Mutating an antibody Fv against an archaeal YggU family protein

The target is a YggU family protein, or possibly one domain of it, from a Candidatus Woesearchaeota archaeon.

Target sequence: MIKIQVKPNAKRSEILEESCDFLKIALAAPAHEGKANSELIRFLKKERGWRIDIVKGKTSKTKLVDIKHD

The site combines strand residues I2, I15, E18, S19 and I67, helical K45 to R48, and loop residues C20, G49, W50 and K68 to D70.

Starting Fv: VH: EVQLQESGPSLVKPSQTLSLTCSVTGDSSRGVYRNWIRKFPGNKLEYMGYIFTSRYTGYNPSLESRISITRDTSKNQYYLQLNSVTTEDTATYFCARGWLGVFLDYWGQGTTLTVSS VL: QAVVTQESALTTSPGETVTLTCRSSTGAVTTNRHANWVQEKPDHLFTGLIGGTNNRYPGVPARFSGSLIGDKAALTITGAQTEDEAIYFCALLHKKIWVFGGGTKLTVL

Backbone model:
Amino acid sequence: MIKIQVKPNAKRSEILEESCDFLKIALAAPAHEGKANSELIRFLKKERGWRIDIVKGKTSKTKLVDIKHD
Amino acid sequence: EVQLQESGPSLVKPSQTLSLTCSVTGDSSRGVYRNWIRKFPGNKLEYMGYIFTSRYTGYNPSLESRISITRDTSKNQYYLQLNSVTTEDTATYFCARGWLGVFLDYWGQGTTLTVSS
Amino acid sequence: QAVVTQESALTTSPGETVTLTCRSSTGAVTTNRHANWVQEKPDHLFTGLIGGTNNRYPGVPARFSGSLIGDKAALTITGAQTEDEAIYFCALLHKKIWVFGGGTKLTVL
């Protein structure tokens, strides 16, 4: 599982920081958890091919995310 | 302790297909890309390709016509096939872990494969 | 096609600070290249040291650090030790394909 800190309302979606267990990601989406969460899922699938589950923090800027198996 | 172990034949004849296995122990992580890298005589390293899921692979363009990387999740193994080998494919072959696709943190011990008649 | 260039060989002494560099033919090395540093000791013993430019892997001694210096990725060993005598490769990510440098042979006298 990976901790992700999101920064919504960005001009474009991009990874701002990355370490072995943490990502900081700007999201081009409103702070509404539904829209920010949808953009996070879309962005990581496009950039890394990941399919993710948000395990904790669906309504928080700090999320715990699991990457789905094949 | 993540451990990776390469296995397969040490000798293959030209024009044949080389087939290698990487066995993984101590790694239940889900953000892991499984990579193949080879080291030629003379210390040159070449990245060959990766598999993340059975449908998400990437290959070095120089090998794209000849290479296939597959996996068996139930055995915690992944495999390299390289078709139509020549003596220029003689190398030590390594599997390596790519945590999140960008951190090459664990490497296998390597297996030397010679292509010779 | 990208070419990654490293010093062929460097010599240092125990206790000295040494910096190895990694240059890309495509331009300045940025964090988007996700520079990784790997140590090779005899009999093909490869050990990952640093990834993501400056992230030290678990168990790697604190004397190893990674950075960007000018247009290059850099590996700095602060207070080199005799066991640091090895070949050091850098790897830079180009369109999901890693490109390795030729390796730097570090001699510690």
């Amino acid at each position: 599982m990976i901790k992700i800190q999101v920064k919504p309302n960005a001009k474009r979606s991009e990874i701002l920081e990355e370490s072995c267990d943490f990502l900081k990601i700007a999201l081009a989406a409103p702070a509404h958890e539904g829209k920010a969460n949808s953009e996070l899922i879309r962005f990581l699938k496009k950039e890394r091919g990941w399919r993710i589950d948000i395990v904790k923090g669906k309504t928080s800027k700090t999320k715990l995310v699991d990457i789905k198996h094949d | 302790e993540v451990q990776l172990q390469e296995s397969g034949p040490s000798l293959v004849k030209p024009s044949q297909t080389l087939s290698l296995t990487c066995s993984v122990t101590g790694d239940s992580s889900r953000g892991v890309y499984r990579n193949w890298i080879r080291k030629f005589p003379g210390n040159k390293l070449e990245y060959m390709g990766y598999i993340f899921t059975s449908r998400y692979t990437g290959y070095n363009p120089s090998l794209e016509s000849r290479i296939s990387i597959t996996r068996d999740t139930s055995k915690n193994q992944y495999y390299l096939q390289l078709n139509s080998v020549t003596t220029e494919d003689t190398a030590t072959y390594f599997c390596a872990r790519g945590w999140l696709g960008v951190f090459l943190d664990y490497w296998g011990q390597g297996t030397t494969l010679t292509v010779s008649s | 096609q990208a070419v990654v260039t490293q010093e062929s060989a460097l010599t240092t002494s125990p206790g000295e600070t040494v910096t190895l560099t990694c240059r890309s033919s495509t331009g300045a090395v940025t964090t988007n290249r996700h520079a990784n540093w790997v140590q090779e000791k005899p009999d093909h013993l490869f050990t990952g040291l640093i990834g993501g430019t400056n992230n030290r892997y678990p168990g790697v001694p604190a004397r190893f650090s990674g950075s960007l210096i000018g247009d290059k990725a850099a590996l700095t060993i602060t207070g080199a030790q005799t066991e640091d005598e090895a070949i050091y490769f850098c790897a830079l990510l180009h369109k999901k394909i890693w490109v390795f440098g030729g390796g730097t042979k570090l001699t510690v006298l």

HC and LC denote the binder's heavy and light chains, each numbered sequentially. All structures and binding outcomes here are predictions, with no measurements behind them. Each trial mutates the reference, the best design so far. The first reference is the starting Fv, which has no reliable pose on the target.

Problem 1. Does HC F52Y/S54P/G58I with LC H34Y improve predicted binding?

Solution. Yes, greatly, and this becomes the reference. A defined pose emerges: HC Y52 in CDR-H2 rests on target G49 and W50, while LC Y34 in CDR-L1 hydrogen-bonds to target E18 and R48. HC P54 and I58 make no lasting contact. The tyrosines are plausible contributors, but no mutation is isolated.

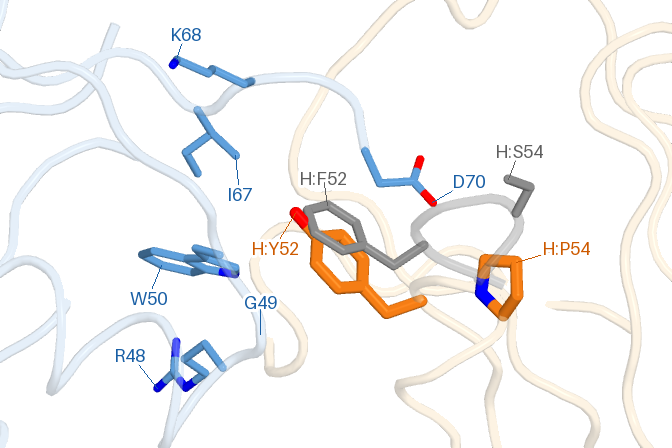
HC F52Y/S54P near target G49, W50 and D70, with old side chains gray, new ones orange and target residues blue. These views use one predicted model apiece and draw its polar contacts as dashes; the text follows the consensus of the predictions, so the two can differ.

Problem 2. Is HC F103K predicted to gain or lose affinity?

Solution. It loses heavily. HC F103 in CDR-H3 lies against target E18, S19 and C20, and with lysine the pose becomes uncertain. Despite the nearby acid, this patch appears to prefer a nonpolar ring to a flexible charge.

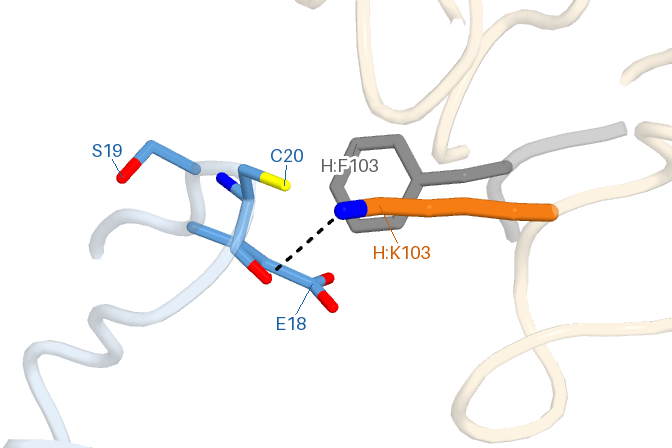
HC F103K beside target E18, S19 and C20.

Problem 3. How does HC S28K/Y33F with LC K96R fare in the prediction?

Solution. Far worse, with no dependable pose. HC Y33 in CDR-H1 hydrogen-bonds to target W50 and the R48 backbone, and phenylalanine lacks its hydroxyl. That may matter, but HC S28, which grazes target H69, and LC K96, bonded to the target E47 backbone, also change.

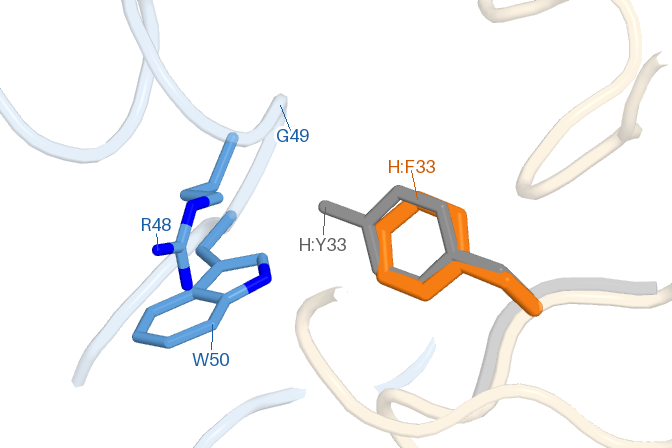
HC Y33F overlaid on the reference pose, near target R48, G49 and W50.

Problem 4. Has modelled binding improved with HC G31K/T53S/Y56S and LC Y34H?

Solution. No, it has declined sharply, and placement is unreliable. HC Y56 in CDR-H2 hydrogen-bonds to the target backbone at K46, E47 and R48, a helix end that serine is probably too short to reach. The variant also replaces LC Y34 and alters HC T53 and G31, which touch target D70 and, faintly, I67.

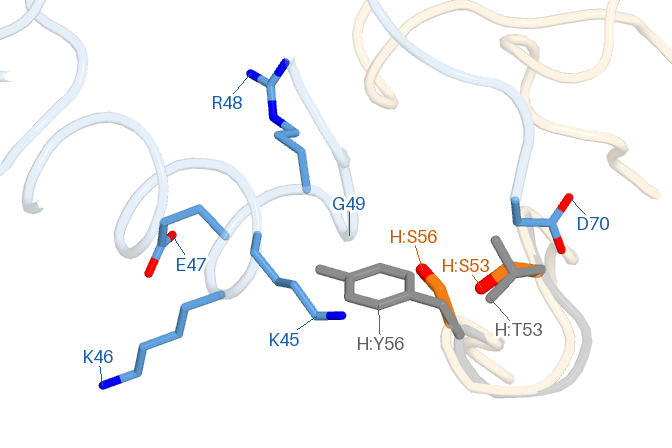
HC Y56S/T53S overlaid on the reference pose, near target K46 to G49 and D70.

Problem 5. Predicted gain, loss or no change from HC L100D/F103H?

Solution. A large loss, leaving no clear pose. HC L100 in CDR-H3 nestles against target I2 and W50, where burying aspartate's charge would be costly. Histidine also makes the ring at HC 103 more polar. Either could be responsible.

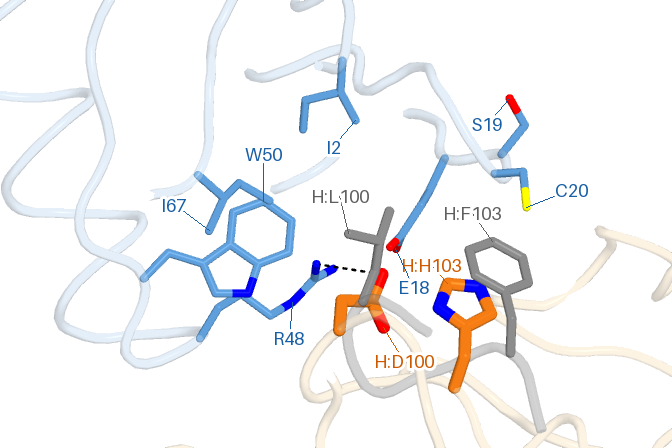
HC L100D/F103H near target I2, W50 and E18 to C20.

Problem 6. Should HC R30K/G31M/W99V make the Fv bind better?

Solution. No, predicted binding is far worse and the pose is unresolved. HC R30 in CDR-H1 forms a salt bridge with target D66 and lies along I67 to H69, while HC W99 in CDR-H3 covers target C20. Lysine keeps the charge, but valine offers much less surface and methionine may crowd the neighbouring glycine's position.

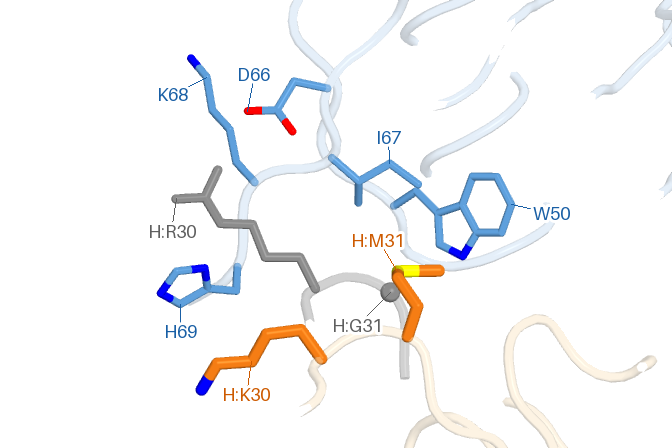
HC R30K/G31M near target D66 to H69.

Problem 7. Does expected affinity rise or fall with HC S28G and LC Y34F?

Solution. It falls steeply. LC F34 packs against target I15 and E18 but cannot make tyrosine's hydrogen bonds to E18 and R48. HC G28 loses a faint touch on target H69, and HC R30 stops packing against target I67. New contacts, including LC T31 bonding to the target L16 backbone, do not compensate. The missing tyrosine hydroxyl is a likely cause, though not isolated.

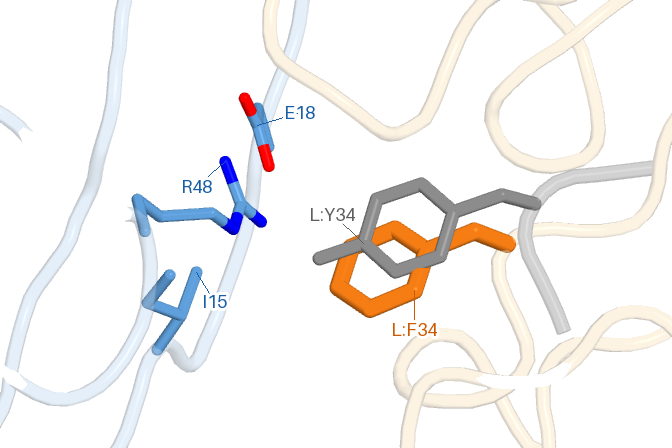
LC Y34F beside target I15, E18 and R48.

Problem 8. How does HC R30L/G31S/Y56D compare with the reference?

Solution. It is predicted to do far worse, without a settled pose. Leucine cannot form the salt bridge to target D66, and serine adds bulk near target I67. Aspartate at HC 56 may be repelled by the backbone carbonyls at the target's helix end.

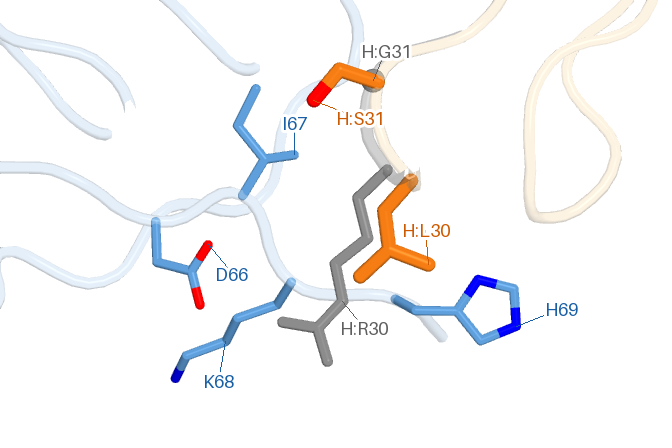
HC R30L/G31S near target D66 to H69.

Problem 9. Is computed binding stronger with HC L100D/V102I/F103L?

Solution. No, it is much weaker, and the pose is uncertain. Aspartate again replaces the leucine facing target I2 and W50. That confounds the milder CDR-H3 changes: enlarging HC V102, which brushes target E18 and R48, and removing the HC 103 ring.

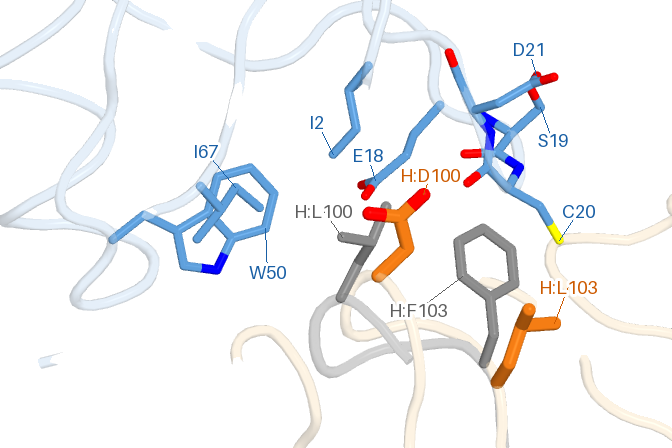
HC L100D/F103L overlaid on the reference pose, near target I2, W50 and E18 to C20.

Problem 10. What change in affinity is predicted for HC Y33L/T53R?

Solution. A large loss, with no trustworthy pose. Leucine cannot supply the side-chain hydrogen bonds of HC Y33. Arginine could in principle pair with target D70, but may be too bulky where HC T53 fits.

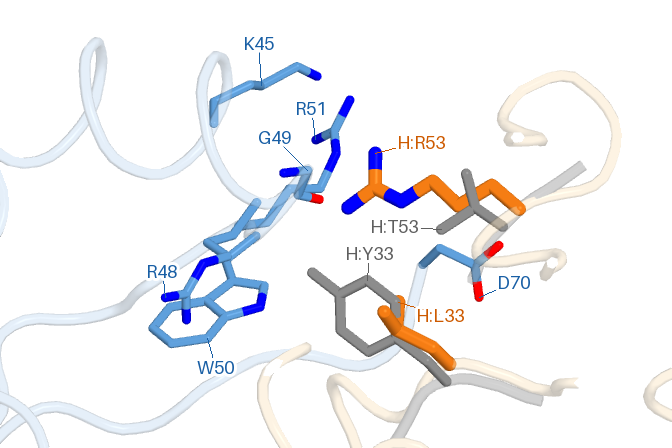
HC Y33L/T53R overlaid on the reference pose, near target R48, W50 and D70.

Problem 11. Does HC W99Y raise predicted binding?

Solution. Yes, and it is carried forward. Tyrosine still packs against target C20 but gives up tryptophan's hydrogen bond to that backbone, so the bond appears dispensable. The smaller ring may fit better, though the contacts alone do not explain the gain.

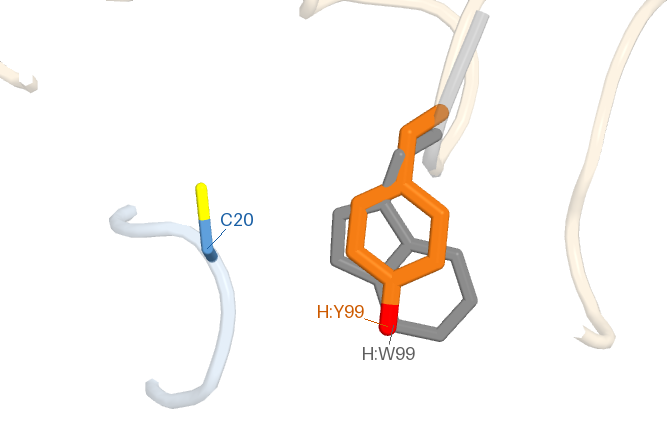
HC W99Y beside target C20.

Problem 12. Does HC Y33Q/Y52L/Y99T/L100W gain or lose modelled affinity?

Solution. It loses a great deal and has no reliable placement. Aromatic rings disappear from beside target R48, G49, W50 and C20, while tryptophan may overfill the space HC L100 occupies among target I2, C20 and W50.

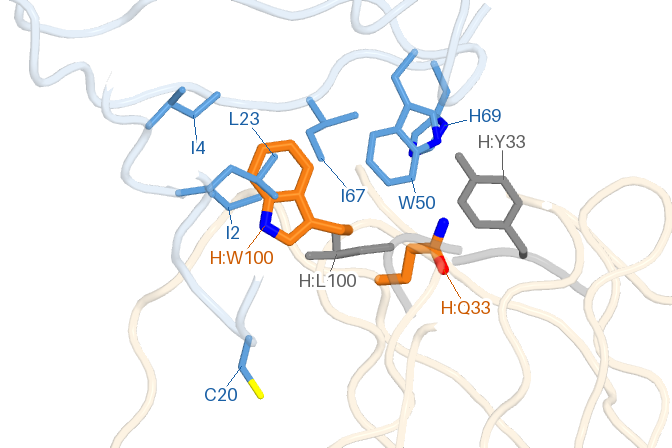
HC L100W/Y33Q near target I2, C20 and W50.

Problem 13. How is HC R30S/R55E with LC I97L expected to fare?

Solution. Better, and it becomes the reference. HC S30 gives up the salt bridge to target D66, yet keeps a hydrogen bond to the I67 backbone and packs against I67 and H69. The HC S28 backbone gains a bond to target H69. HC 55 and LC 97 stay out of steady contact. The salt bridge thus seems unnecessary, although credit cannot be divided.

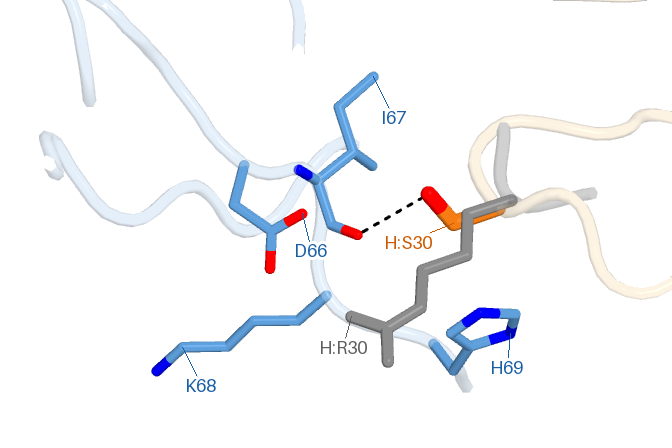
HC R30S near target D66 to H69.

Problem 14. Has HC T57I improved predicted binding?

Solution. No, it is about on a par, so the reference stands. Neither side chain at this CDR-H2 position holds a target contact, so the added hydrophobicity presumably has nothing to engage.

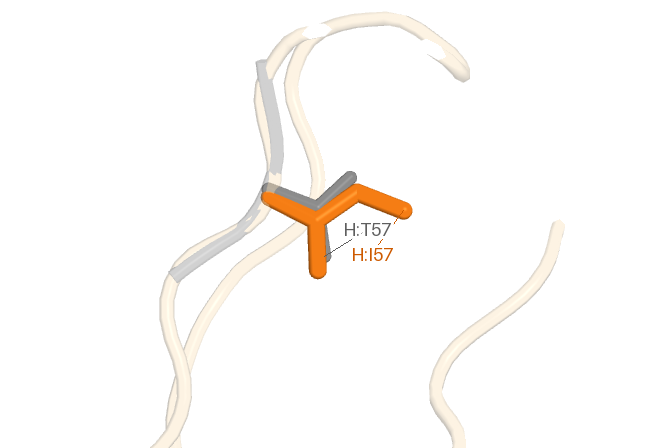
HC T57I, with no target residue close enough to draw.

Problem 15. Predicted gain, loss or neither from HC V32S/T53N with LC W98F?

Solution. A large loss, and the pose becomes doubtful. Of these residues, only HC T53 steadily touches the target, at D70. Asparagine may fit there poorly, or HC V32 and LC W98 may support the binding loops from behind.

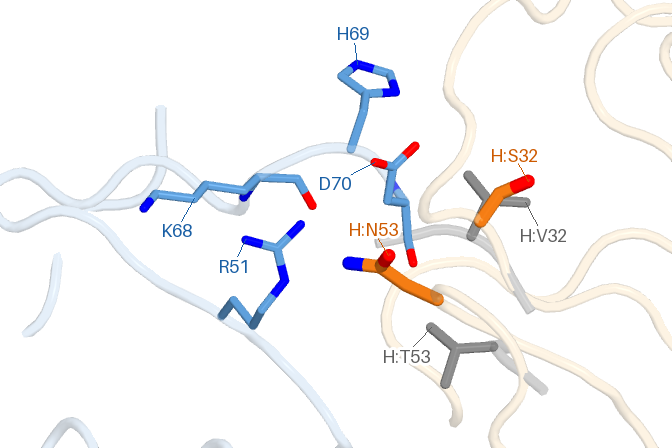
HC T53N/V32S overlaid on the reference pose, near target K68 to D70.

Problem 16. Does HC G98S with LC N32S help in the prediction?

Solution. Yes, binding goes up, and both are kept. Neither position, in CDR-H3 and CDR-L1 respectively, steadily touches the target before or after, so contacts offer no explanation. An effect on loop shape is possible.

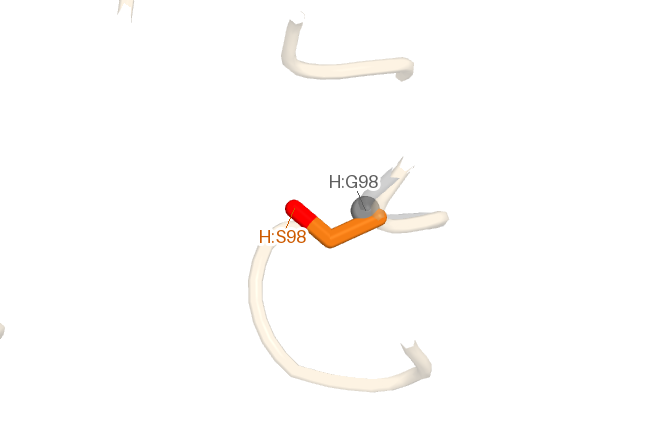
HC G98S, with no target residue close enough to draw.

Problem 17. Is HC S30G/Y33L/Y99H with LC Y34F expected to gain or lose affinity?

Solution. It loses badly, with no credible pose. Replacing HC Y33 and LC Y34 removes hydroxyls from the interface around target E18, R48 and W50. Packing may also suffer at target I67 and C20, where HC S30 and Y99 sit.

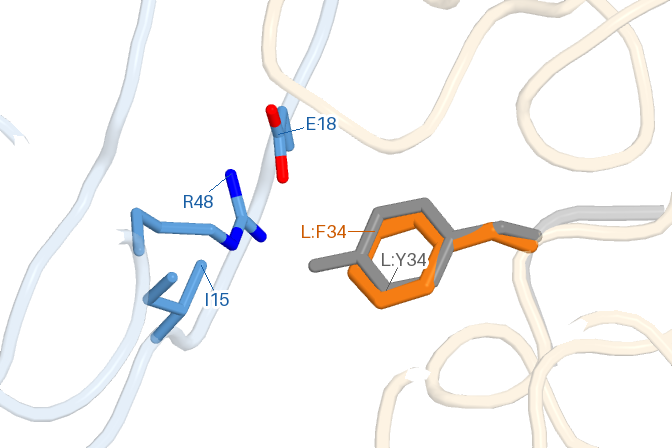
LC Y34F near target I15, E18 and R48.

Problem 18. How does HC S29H fare against the target?

Solution. About equally in the prediction, and it is not kept. Histidine, like serine, only grazes target H69, suggesting that this CDR-H1 position lies at the rim.

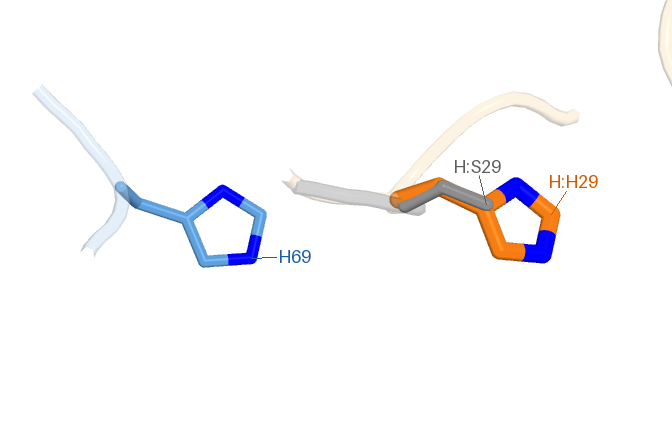
HC S29H beside target H69.

The best design comes from trial 16 and is predicted to bind far better than the start, with a well-defined interface. It carries HC R30S/F52Y/S54P/R55E/G58I/G98S/W99Y and LC N32S/H34Y/I97L.

Final Fv: VH: EVQLQESGPSLVKPSQTLSLTCSVTGDSSSGVYRNWIRKFPGNKLEYMGYIYTPEYTIYNPSLESRISITRDTSKNQYYLQLNSVTTEDTATYFCARSYLGVFLDYWGQGTTLTVSS VL: QAVVTQESALTTSPGETVTLTCRSSTGAVTTSRYANWVQEKPDHLFTGLIGGTNNRYPGVPARFSGSLIGDKAALTITGAQTEDEAIYFCALLHKKLWVFGGGTKLTVL

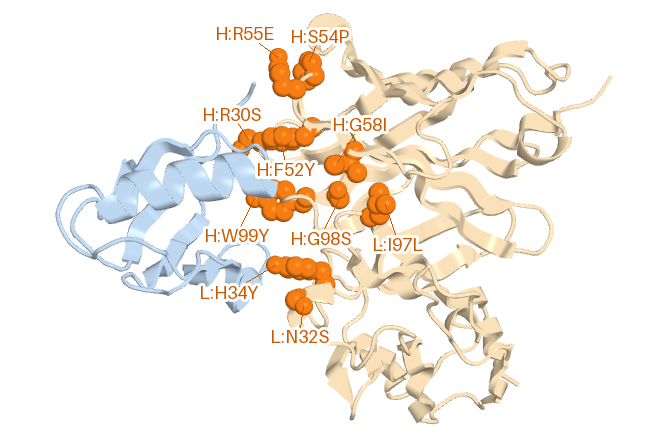
The final complex, with the target pale blue, the binder pale orange and side chains that differ from the start as orange spheres.

The predictions favor tyrosines around the target's helix end: HC Y33 and Y56 bonding to its backbone, HC Y52 packing against target G49 and W50, and LC Y34 bonding to target E18 and R48. In CDR-H3 they favor leucine at HC 100 against target I2 and W50, with HC Y99 and F103 presenting rings to target C20 and its neighbours. The target's tail accepts small polar residues at HC 28, 30 and 53, while framework HC R71 forms a salt bridge with target D70.

The predictions argue against charge at HC 100 or 103, stripping the interface tyrosines of their rings or hydroxyls, and replacing HC T53. Only the warning at HC 103 rests on an isolated mutation; the others are inferred from combinations.